# Fitting a nanobody to small nuclear ribonucleoprotein E

The most distinctive residue at this site on small nuclear ribonucleoprotein E is a phenylalanine on a β-strand, with a partly hydrophobic helix on one side and two acidic residues following it in sequence.

Target sequence: MSKKVQKVMVQPINLIFRYLQNRARIQIWLYEQNNLRIEGHIIGFDEYMNLVLDDAQEVHVKNKTKKQLGRILLKGDNITLIQNVAT

Starting nanobody (VHH): DVQLVESGGGLVQPGGSLRLSCAASGFTSSLFGMGWFRQAPGKEREFIGAIIISSGSTFYAVSEKGRFTISRDNSKNTLYLQMNSLRPEDTAVYYCAAARGFSLEERLMDYWGQGTLVTVSS

Backbone model:
Amino acid sequence: MSKKVQKVMVQPINLIFRYLQNRARIQIWLYEQNNLRIEGHIIGFDEYMNLVLDDAQEVHVKNKTKKQLGRILLKGDNITLIQNVAT
Amino acid sequence: DVQLVESGGGLVQPGGSLRLSCAASGFTSSLFGMGWFRQAPGKEREFIGAIIISSGSTFYAVSEKGRFTISRDNSKNTLYLQMNSLRPEDTAVYYCAAARGFSLEERLMDYWGQGTLVTVSS
Repeated sequence: MSKKVQKVMVQPINLIFRYLQNRARIQIWLYEQNNLRIEGHIIGFDEYMNLVLDDAQEVHVKNKTKKQLGRILLKGDNITLIQNVAT
Repeated sequence: DVQLVESGGGLVQPGGSLRLSCAASGFTSSLFGMGWFRQAPGKEREFIGAIIISSGSTFYAVSEKGRFTISRDNSKNTLYLQMNSLRPEDTAVYYCAAARGFSLEERLMDYWGQGTLVTVSS
């Protein structure tokens, strides 16, 4: 087994920073919510994973519809999963 | 309860370099992000770049990429902006800002300095 050893500490906040840096569109799954997700671009965050999202949308999974929200604050306590939206 | 004081502004010739400082005092342990903005006469305040205090990760506005460098001295609670290859268009009041979060948006900053004037002219 031959691989380059690098001392890289990946912290969850660094992933959030990368999403912000790359202007990634992300989808967020909410605590105890199966039918509603949030999409948007991260433009701000803090150490508690509270996020400010721009161009945010409500995603209604069952109806396959989206509702525009504009710029919102999403409290970190409500987030269960964040994923990049596939190109 | 956080105070920011910028210094290092002044007159510089085109092509010159200048280093701005921002000293932070008060409840600085609450800070998560710090950054630099500038406002040219008659223009909106614009983002230059920012740093996450704990990690040192930096982000810069695309328009100023490569000429400006943000750094911080943790022992002195001081943020720096190194500006190289200065142009007359860089003439502006430069502001230090800080927040309990990280953002590129001026409206998401919690604290502001008074600004320091940079004039780039022959």

All structures and binding effects here, however plausible, were computed rather than measured. Numbering runs sequentially along each chain and follows no antibody scheme.

In the starting model, the target's Phe45 was surrounded by binder residues from all three loops: Phe32 of CDR1, Ile52 of CDR2 and Phe102 of CDR3. The binder's Phe59 and Leu104 lay against the target helix, while its Ser103 hydrogen-bonded to the strand's backbone.

## The helix and the neighbouring strand

The first variant carried Ser57Met, at a CDR2 position where serine had no lasting contact with the target. The swap likely made the binder neither tighter nor looser than the starting design. Methionine reached the target's Asn14, but a greasy side chain probably gained little from resting on a polar amide. Ser57 stayed.

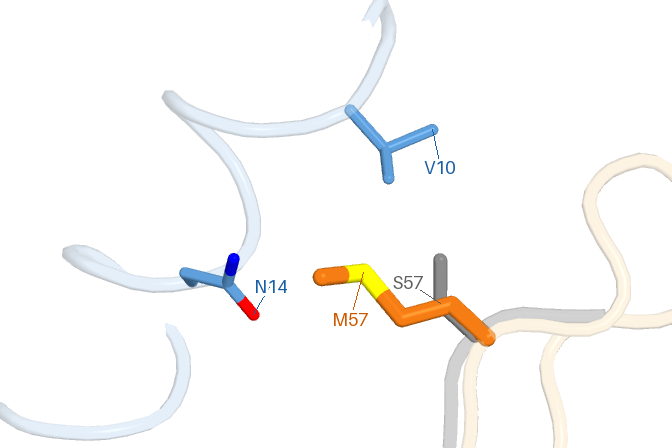
Ser57Met near target Val10 and Asn14, with the old binder overlaid on the new pose, the old side chain gray, the new one orange and target residues blue. In every panel, a dashed line is a polar contact in that particular model; a bond that most other predictions lack is treated as absent in the text.

Next came Gly101Leu + Leu104Thr in CDR3, where the glycine had only grazed target Phe45 and Asp46 and the leucine had rested on target Leu20. Given these swaps, the variant was expected to surpass the starting design by a wide margin, and it became the best design so far. Leu101 settled against Phe45, while Thr104 held no steady contact in this model. Leucine may have covered more of the ring or stiffened the loop, though this pair alone could not apportion the credit.

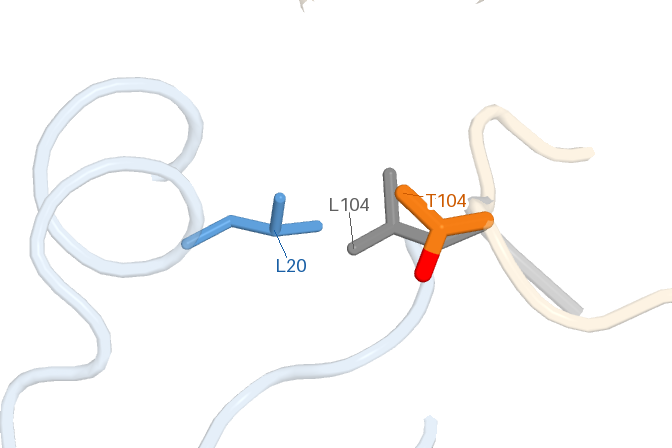
The Leu104Thr swap beside target Leu20.

Phe32Lys + Phe102Lys replaced two binder rings. Phe32 had lain across target Phe45, Asp46 and Glu47, and Phe102 had contacted target Phe17 and Phe45, with a main-chain hydrogen bond to the latter. The prediction against the best design so far: much weaker. The variant could not be placed on the target with confidence. Two flexible, charged side chains were presumably poor substitutes in an aromatic cluster.

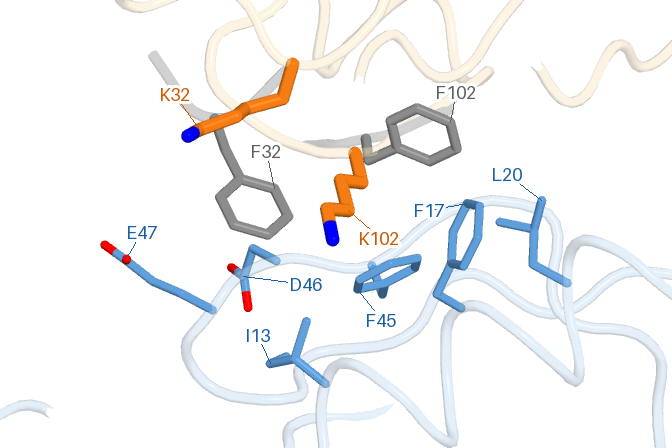
Phe32Lys + Phe102Lys among target Ile13, Phe17, Leu20, Phe45, Asp46 and Glu47.

Phe59Tyr added a hydroxyl to a CDR2 ring that leaned on target Phe17. This likely left binding about level with the best design so far. Tyrosine kept the Phe17 contact and also met target Gln21, suggesting that the shared ring did the useful work. Phe59 was retained.

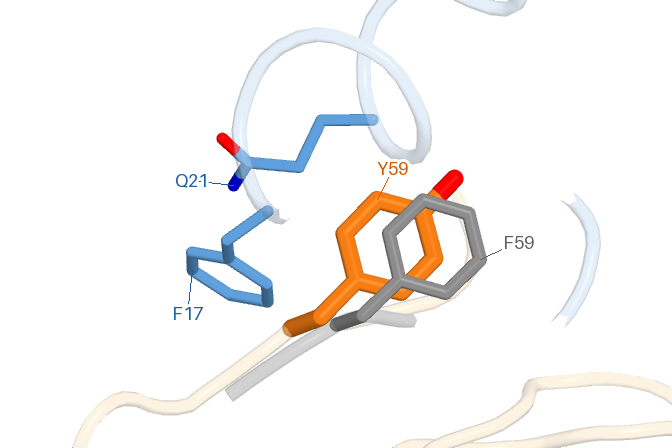
Phe59Tyr next to target Phe17 and Gln21.

## CDR1 and CDR2 around the site

Phe32Arg + Ile52Phe altered two binder residues that touched target Phe45, the first of which also covered Asp46 and Glu47. The variant was expected to fall far short of the best design so far. Arg32 contacted both acids and formed a salt bridge with Glu47, but lost Phe45. Phe52 spread over target Ile13, Phe45, Asp46 and Glu47, yet these added contacts apparently could not replace the original fit.

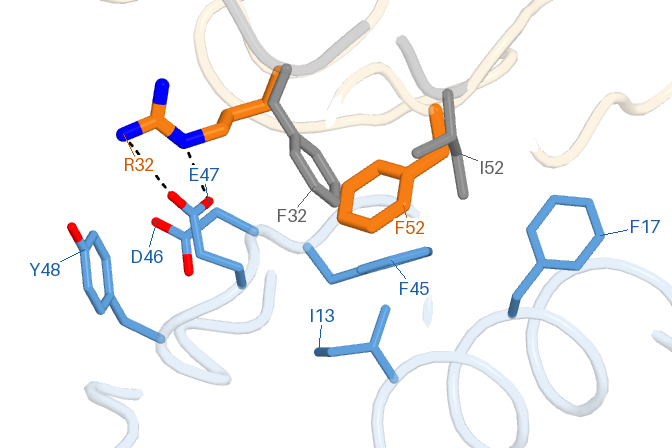
Phe32Arg + Ile52Phe with target Ile13, Phe17 and Phe45 through Tyr48.

Ser57Arg revisited the CDR2 serine that had no regular partner on the target. Modelled binding versus the best design so far: equivalent. Arginine hydrogen-bonded to target Asn14 and lay against Phe17, but the cost of ordering and partly desolvating such a long side chain may have cancelled the benefit. The swap was not carried forward.

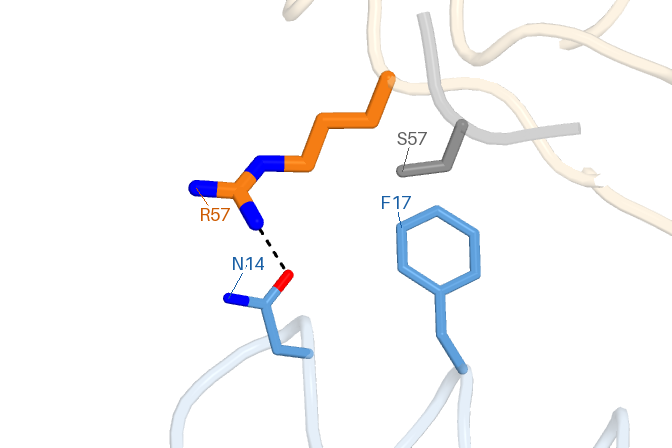
Ser57Arg alongside target Asn14 and Phe17.

Phe32Arg was then tried alone, replacing the ring that spanned target Phe45, Asp46 and Glu47. It likely made the binder much looser than the best design so far. Arginine was left with only a salt bridge to Glu47. This swap was therefore enough for a large predicted loss without Ile52Phe. The nearby acids make a positive charge look attractive, but an exposed ion pair probably repaid little of the lost aromatic packing.

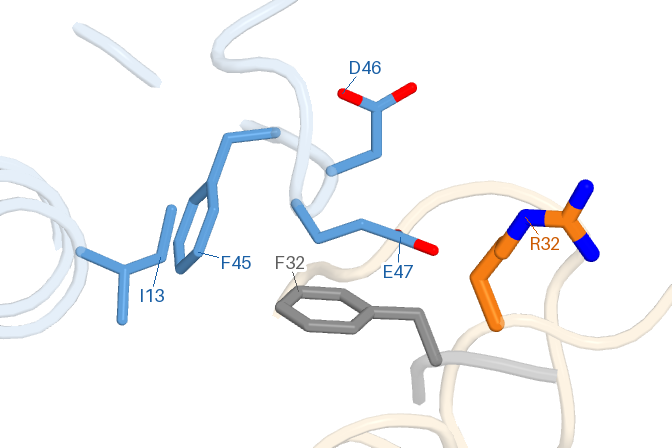
Phe32Arg facing target Ile13, Phe45, Asp46 and Glu47.

Phe32Val + Leu101Glu shortened the same CDR1 side chain and put an acid where the CDR3 leucine had met target Phe45. With both swaps, binding was expected to drop far below that of the best design so far. No reliable bound arrangement emerged. Plausibly, valine covered too little surface while glutamate brought negative charge close to target Asp46, but the two effects could not be separated.

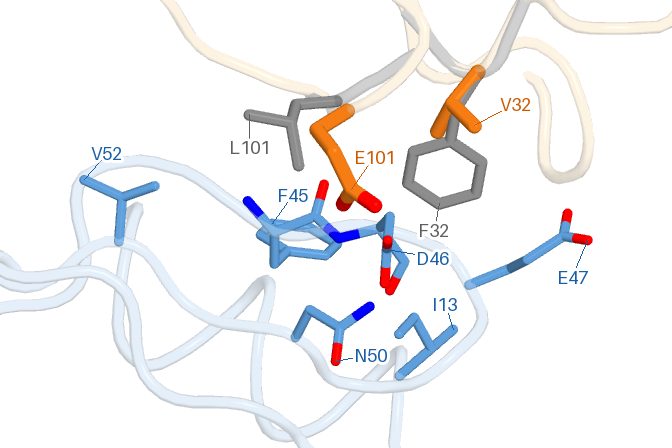
Phe32Val + Leu101Glu overlaid on the earlier design's pose, with target Ile13, Phe45, Asp46, Glu47, Asn50 and Val52.

Gly33Ser changed the binder residue right after Phe32, a glycine with no persistent target contact. The computed result against the best design so far: stronger. Ser33 was carried forward with Leu101 and Thr104. The serine made no steady contact either, and Leu101 eased away from target Phe45 to a light touch, so the contacts did not explain the gain. A less flexible CDR1 is one possibility.

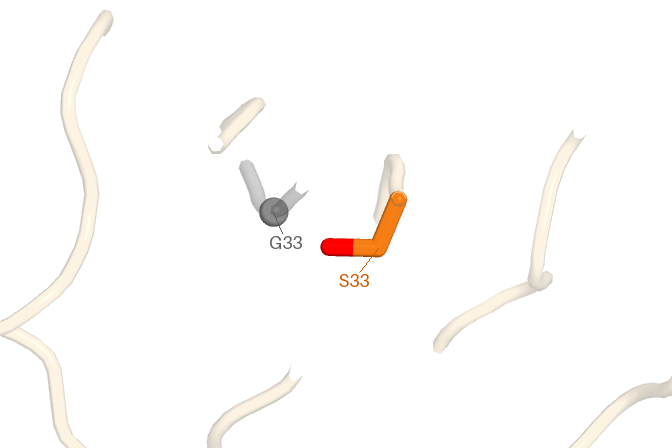
Gly33Ser, with no target residue near enough to be drawn.

## CDR3 along the target strands

Leu101Trp + Phe102Trp enlarged two adjacent CDR3 residues. Leu101 now only brushed target Gly44, Phe45, Asp46 and Val52, whereas Phe102 sat against Phe17, Leu20 and Phe45. The pair likely loosened binding greatly relative to the best design so far. Trp102 kept the same partners and the backbone hydrogen bond, and Trp101 pressed on everything leucine had brushed, plus target Asn50 and Leu73. These contacts did not account for the loss, although the bulky rings may have strained the loop.

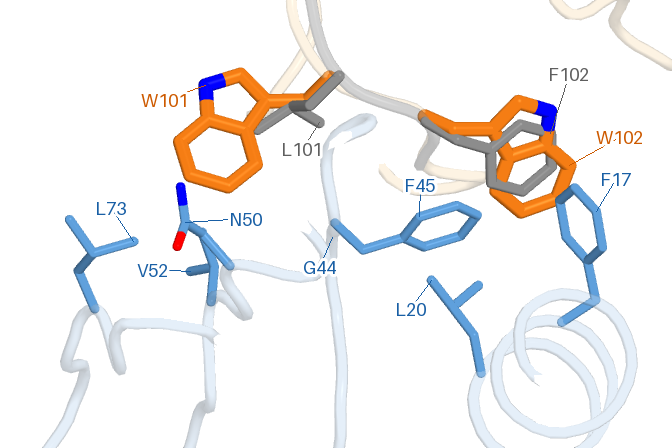
Leu101Trp + Phe102Trp amid target Phe17, Leu20, Gly44, Phe45, Asn50, Val52 and Leu73.

Thr104Pro + Glu105Asp lay further along CDR3. In the best design so far, Thr104 rested on target Leu20, and Glu105 paired with target Arg23 while lying against Ile43. The variant was expected to fall short of that design. Proline still met Leu20, but Asp105 lost both partners and merely skimmed target Arg71. The binder's Arg107 also lost its salt bridge to target Asp54. Aspartate's shorter reach or proline's constrained backbone could have been responsible.

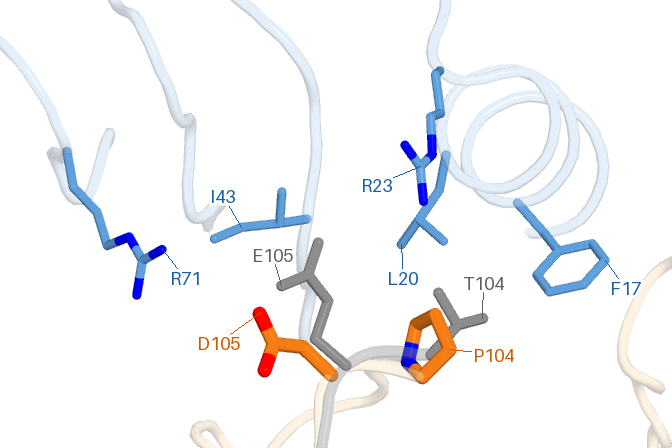
Thr104Pro + Glu105Asp near target Phe17, Leu20, Arg23, Ile43 and Arg71.

Leu101Gly + Glu105Asp removed the leucine lying lightly over target Phase45's strand and shortened the glutamate that met target Arg23 and Ile43. Predicted binding compared with the best design so far: weaker. Gly101 grazed Phe45 and Asp46, Asp105 had no stable partner, and the bridge from binder Arg107 to target Asp54 again disappeared. Binder Phe59 gained a contact with target Asn14, which seemingly could not offset a less well seated CDR3.

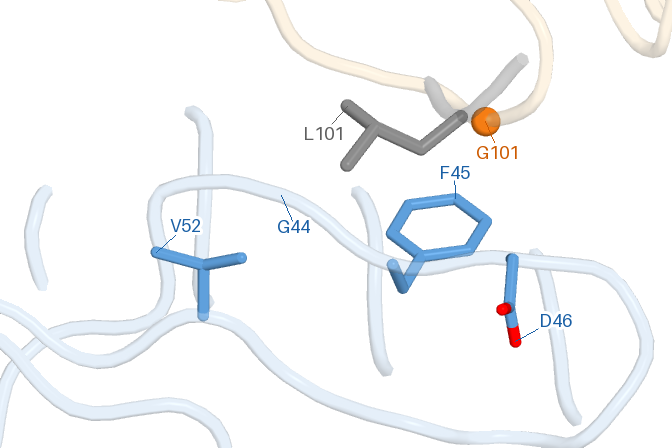
The Leu101Gly swap over target Gly44, Phe45, Asp46 and Val52.

Phe102Met + Ser103Met changed the binder residues hydrogen-bonded to the backbone of target Phe45 and Ile43, respectively, including the ring nestled among Phe17, Leu20 and Phe45. This likely made a far looser binder than the best design so far. The model gave no trustworthy placement. Methionine offers neither a flat ring nor a hydroxyl, so hydrophobic character alone was probably not enough for this pair of positions.

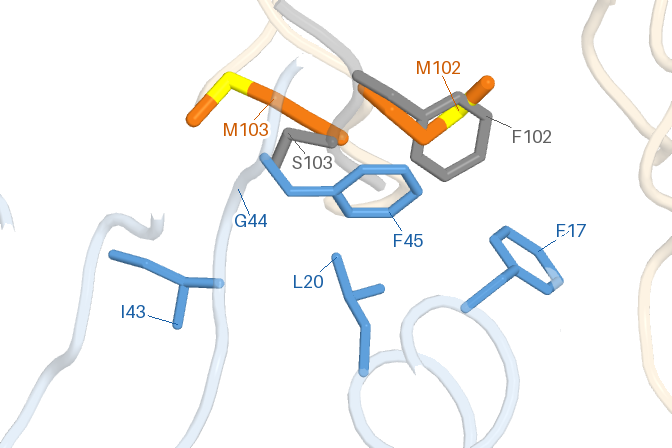
Phe102Met + Ser103Met with target Phe17, Leu20, Ile43, Gly44 and Phe45.

## The rim and the surface around Phe45

Ser55Gly trimmed a CDR2 residue that had no sustained contact with the target. The variant was expected to roughly equal the best design so far. Glycine found no partner either, consistent with a position outside the working interface, and Ser55 remained.

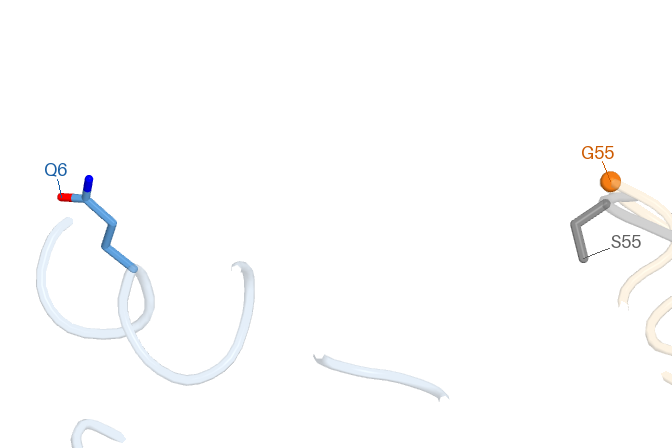
Ser55Gly in the vicinity of target Gln6.

Phe32Val + Leu101Phe took away the CDR1 ring covering target Phe45, Asp46 and Glu47, and added one where the CDR3 leucine skimmed the strand. The forecast against the best design so far: weaker. Val32 held only Asp46, while Phe101 contacted target Phe45, Asp46, Val52 and Leu73. A ring supplied from CDR3 apparently did not stand in for the one lost from CDR1, though neither swap was tested alone.

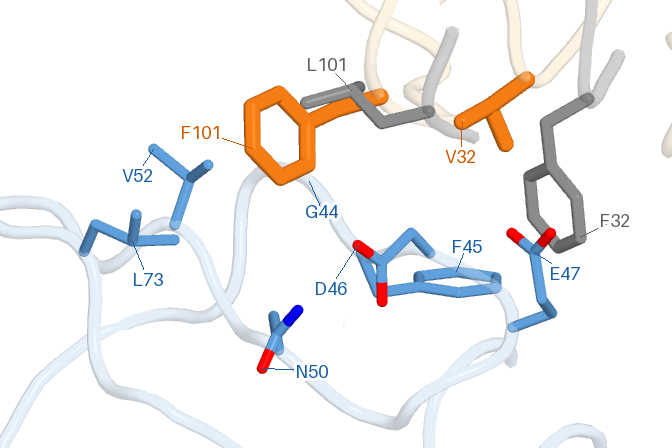
Phe32Val + Leu101Phe around target Gly44 through Glu47, Asn50, Val52 and Leu73.

Glu105Gln + Arg107Asn neutralised two CDR3 charges. Glu105 had bridged to target Arg23 and touched Ile43, while Arg107 had bridged to target Asp54 and lain against the like-charged Arg71. Binding was likely no tighter or looser than in the best design so far, and the pair was not adopted. Both salt bridges vanished, Gln105 kept the Ile43 contact, and Asn107 scarcely reached Arg71. Either the bridges were worth little or relief of the repulsion balanced their loss, which cautions against blaming the Glu105Asp results on broken salt bridges alone.

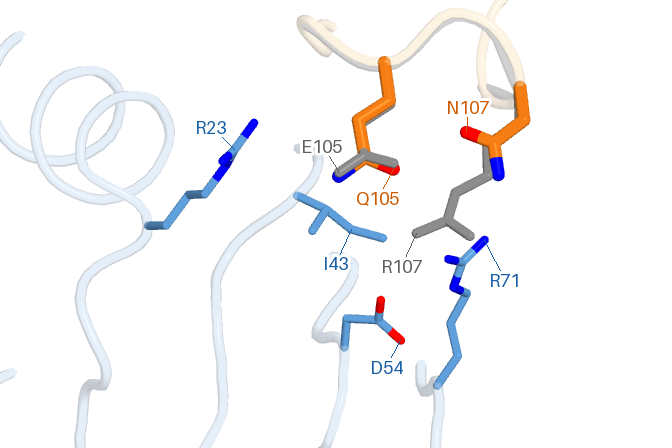
Glu105Gln + Arg107Asn beside target Arg23, Ile43, Asp54 and Arg71.

Leu101Gly on its own restored the starting residue where leucine lightly touched target Gly44, Phe45, Asp46 and Val52. This variant was expected to trail the best design so far by a long way. Glycine kept only glancing contact with Phe45 and Asp46. So small a change in contacts hardly explained the loss, and leucine may also have helped hold the loop's shape. The result pointed to Gly101Leu as a major part of the earlier gain, though it was unclear why the loss had been milder alongside Glu105Asp.

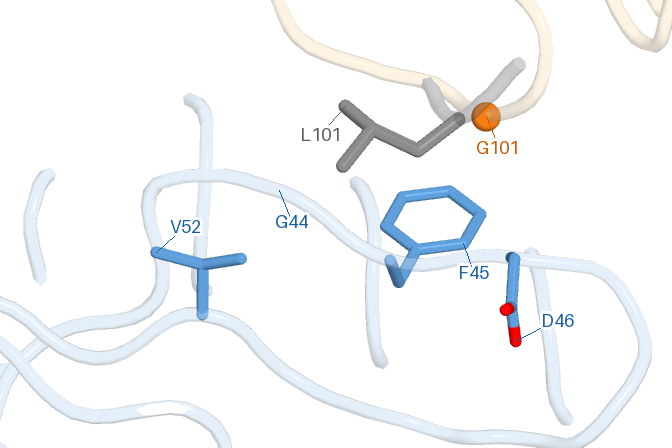
Leu101Gly opposite target Gly44, Phe45, Asp46 and Val52.

Leu101His + Phe102Tyr put more polar groups in place of that lightly touching leucine and the binder ring seated on target Phe17, Leu20 and Phe45. The computed comparison with the best design so far: much weaker. No convincing complex was obtained, leaving no new contacts to inspect. Burying an imidazole and a hydroxyl against this mostly nonpolar patch may have been costly, and either swap could have dominated.

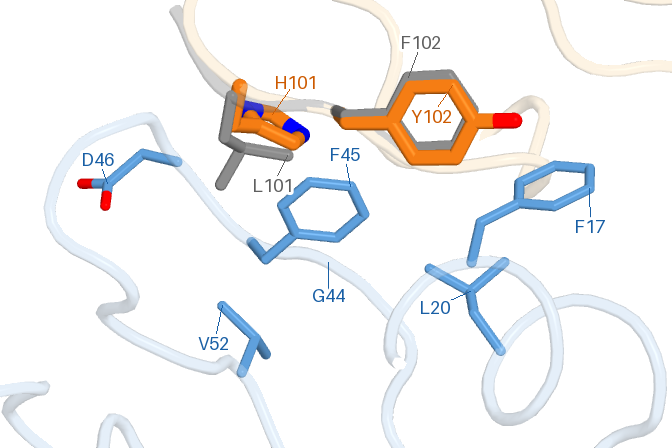
Leu101His + Phe102Tyr with target Phe17, Leu20, Gly44, Phe45, Asp46 and Val52.

## The interface as a whole

The best design overall carried Gly33Ser + Gly101Leu + Leu104Thr. It was predicted to bind far better than the starting nanobody, with moderate confidence in the modelled interface.

Final sequence: DVQLVESGGGLVQPGGSLRLSCAASGFTSSLFSMGWFRQAPGKEREFIGAIIISSGSTFYAVSEKGRFTISRDNSKNTLYLQMNSLRPEDTAVYYCAAARLFSTEERLMDYWGQGTLVTVSS

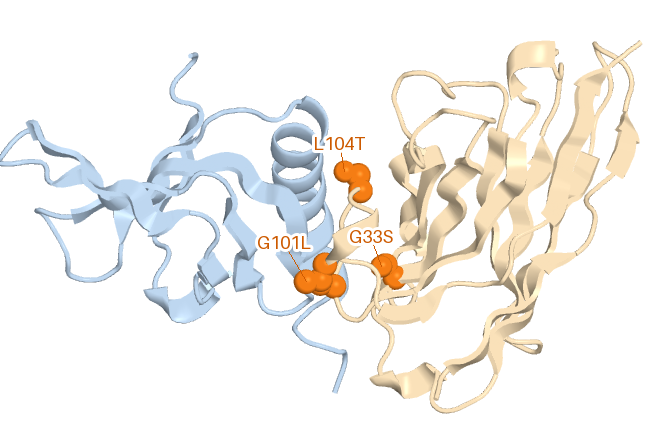
The final complex, with the target pale blue, the binder pale orange and side chains that differ from the start as orange spheres.

The predictions favored a binder that enclosed target Phe45 with phenylalanines at positions 32 and 102, the latter also reaching target Phe17 and Leu20. Binder Ile52 and Ser103 supported this arrangement through packing and a hydrogen bond to the strand, although neither was varied alone. Position 101 did best with a medium-sized aliphatic side chain, leucine, and position 33 with serine rather than glycine, even though neither made much direct contact in the final model.

The rim was more tolerant. Binder position 59 accepted phenylalanine or tyrosine, positions 55 and 57 were indifferent to the swaps tried, and 105 and 107 could lose their charges together, with glutamine preserving the reach to target Ile43. The predictions argued against arginine at 32 and glycine at 101. They also disfavored combinations that put charged, polar or differently sized side chains at 32, 101 and 102, or shortened 105 to aspartate. Added contacts alone were a poor guide to predicted binding.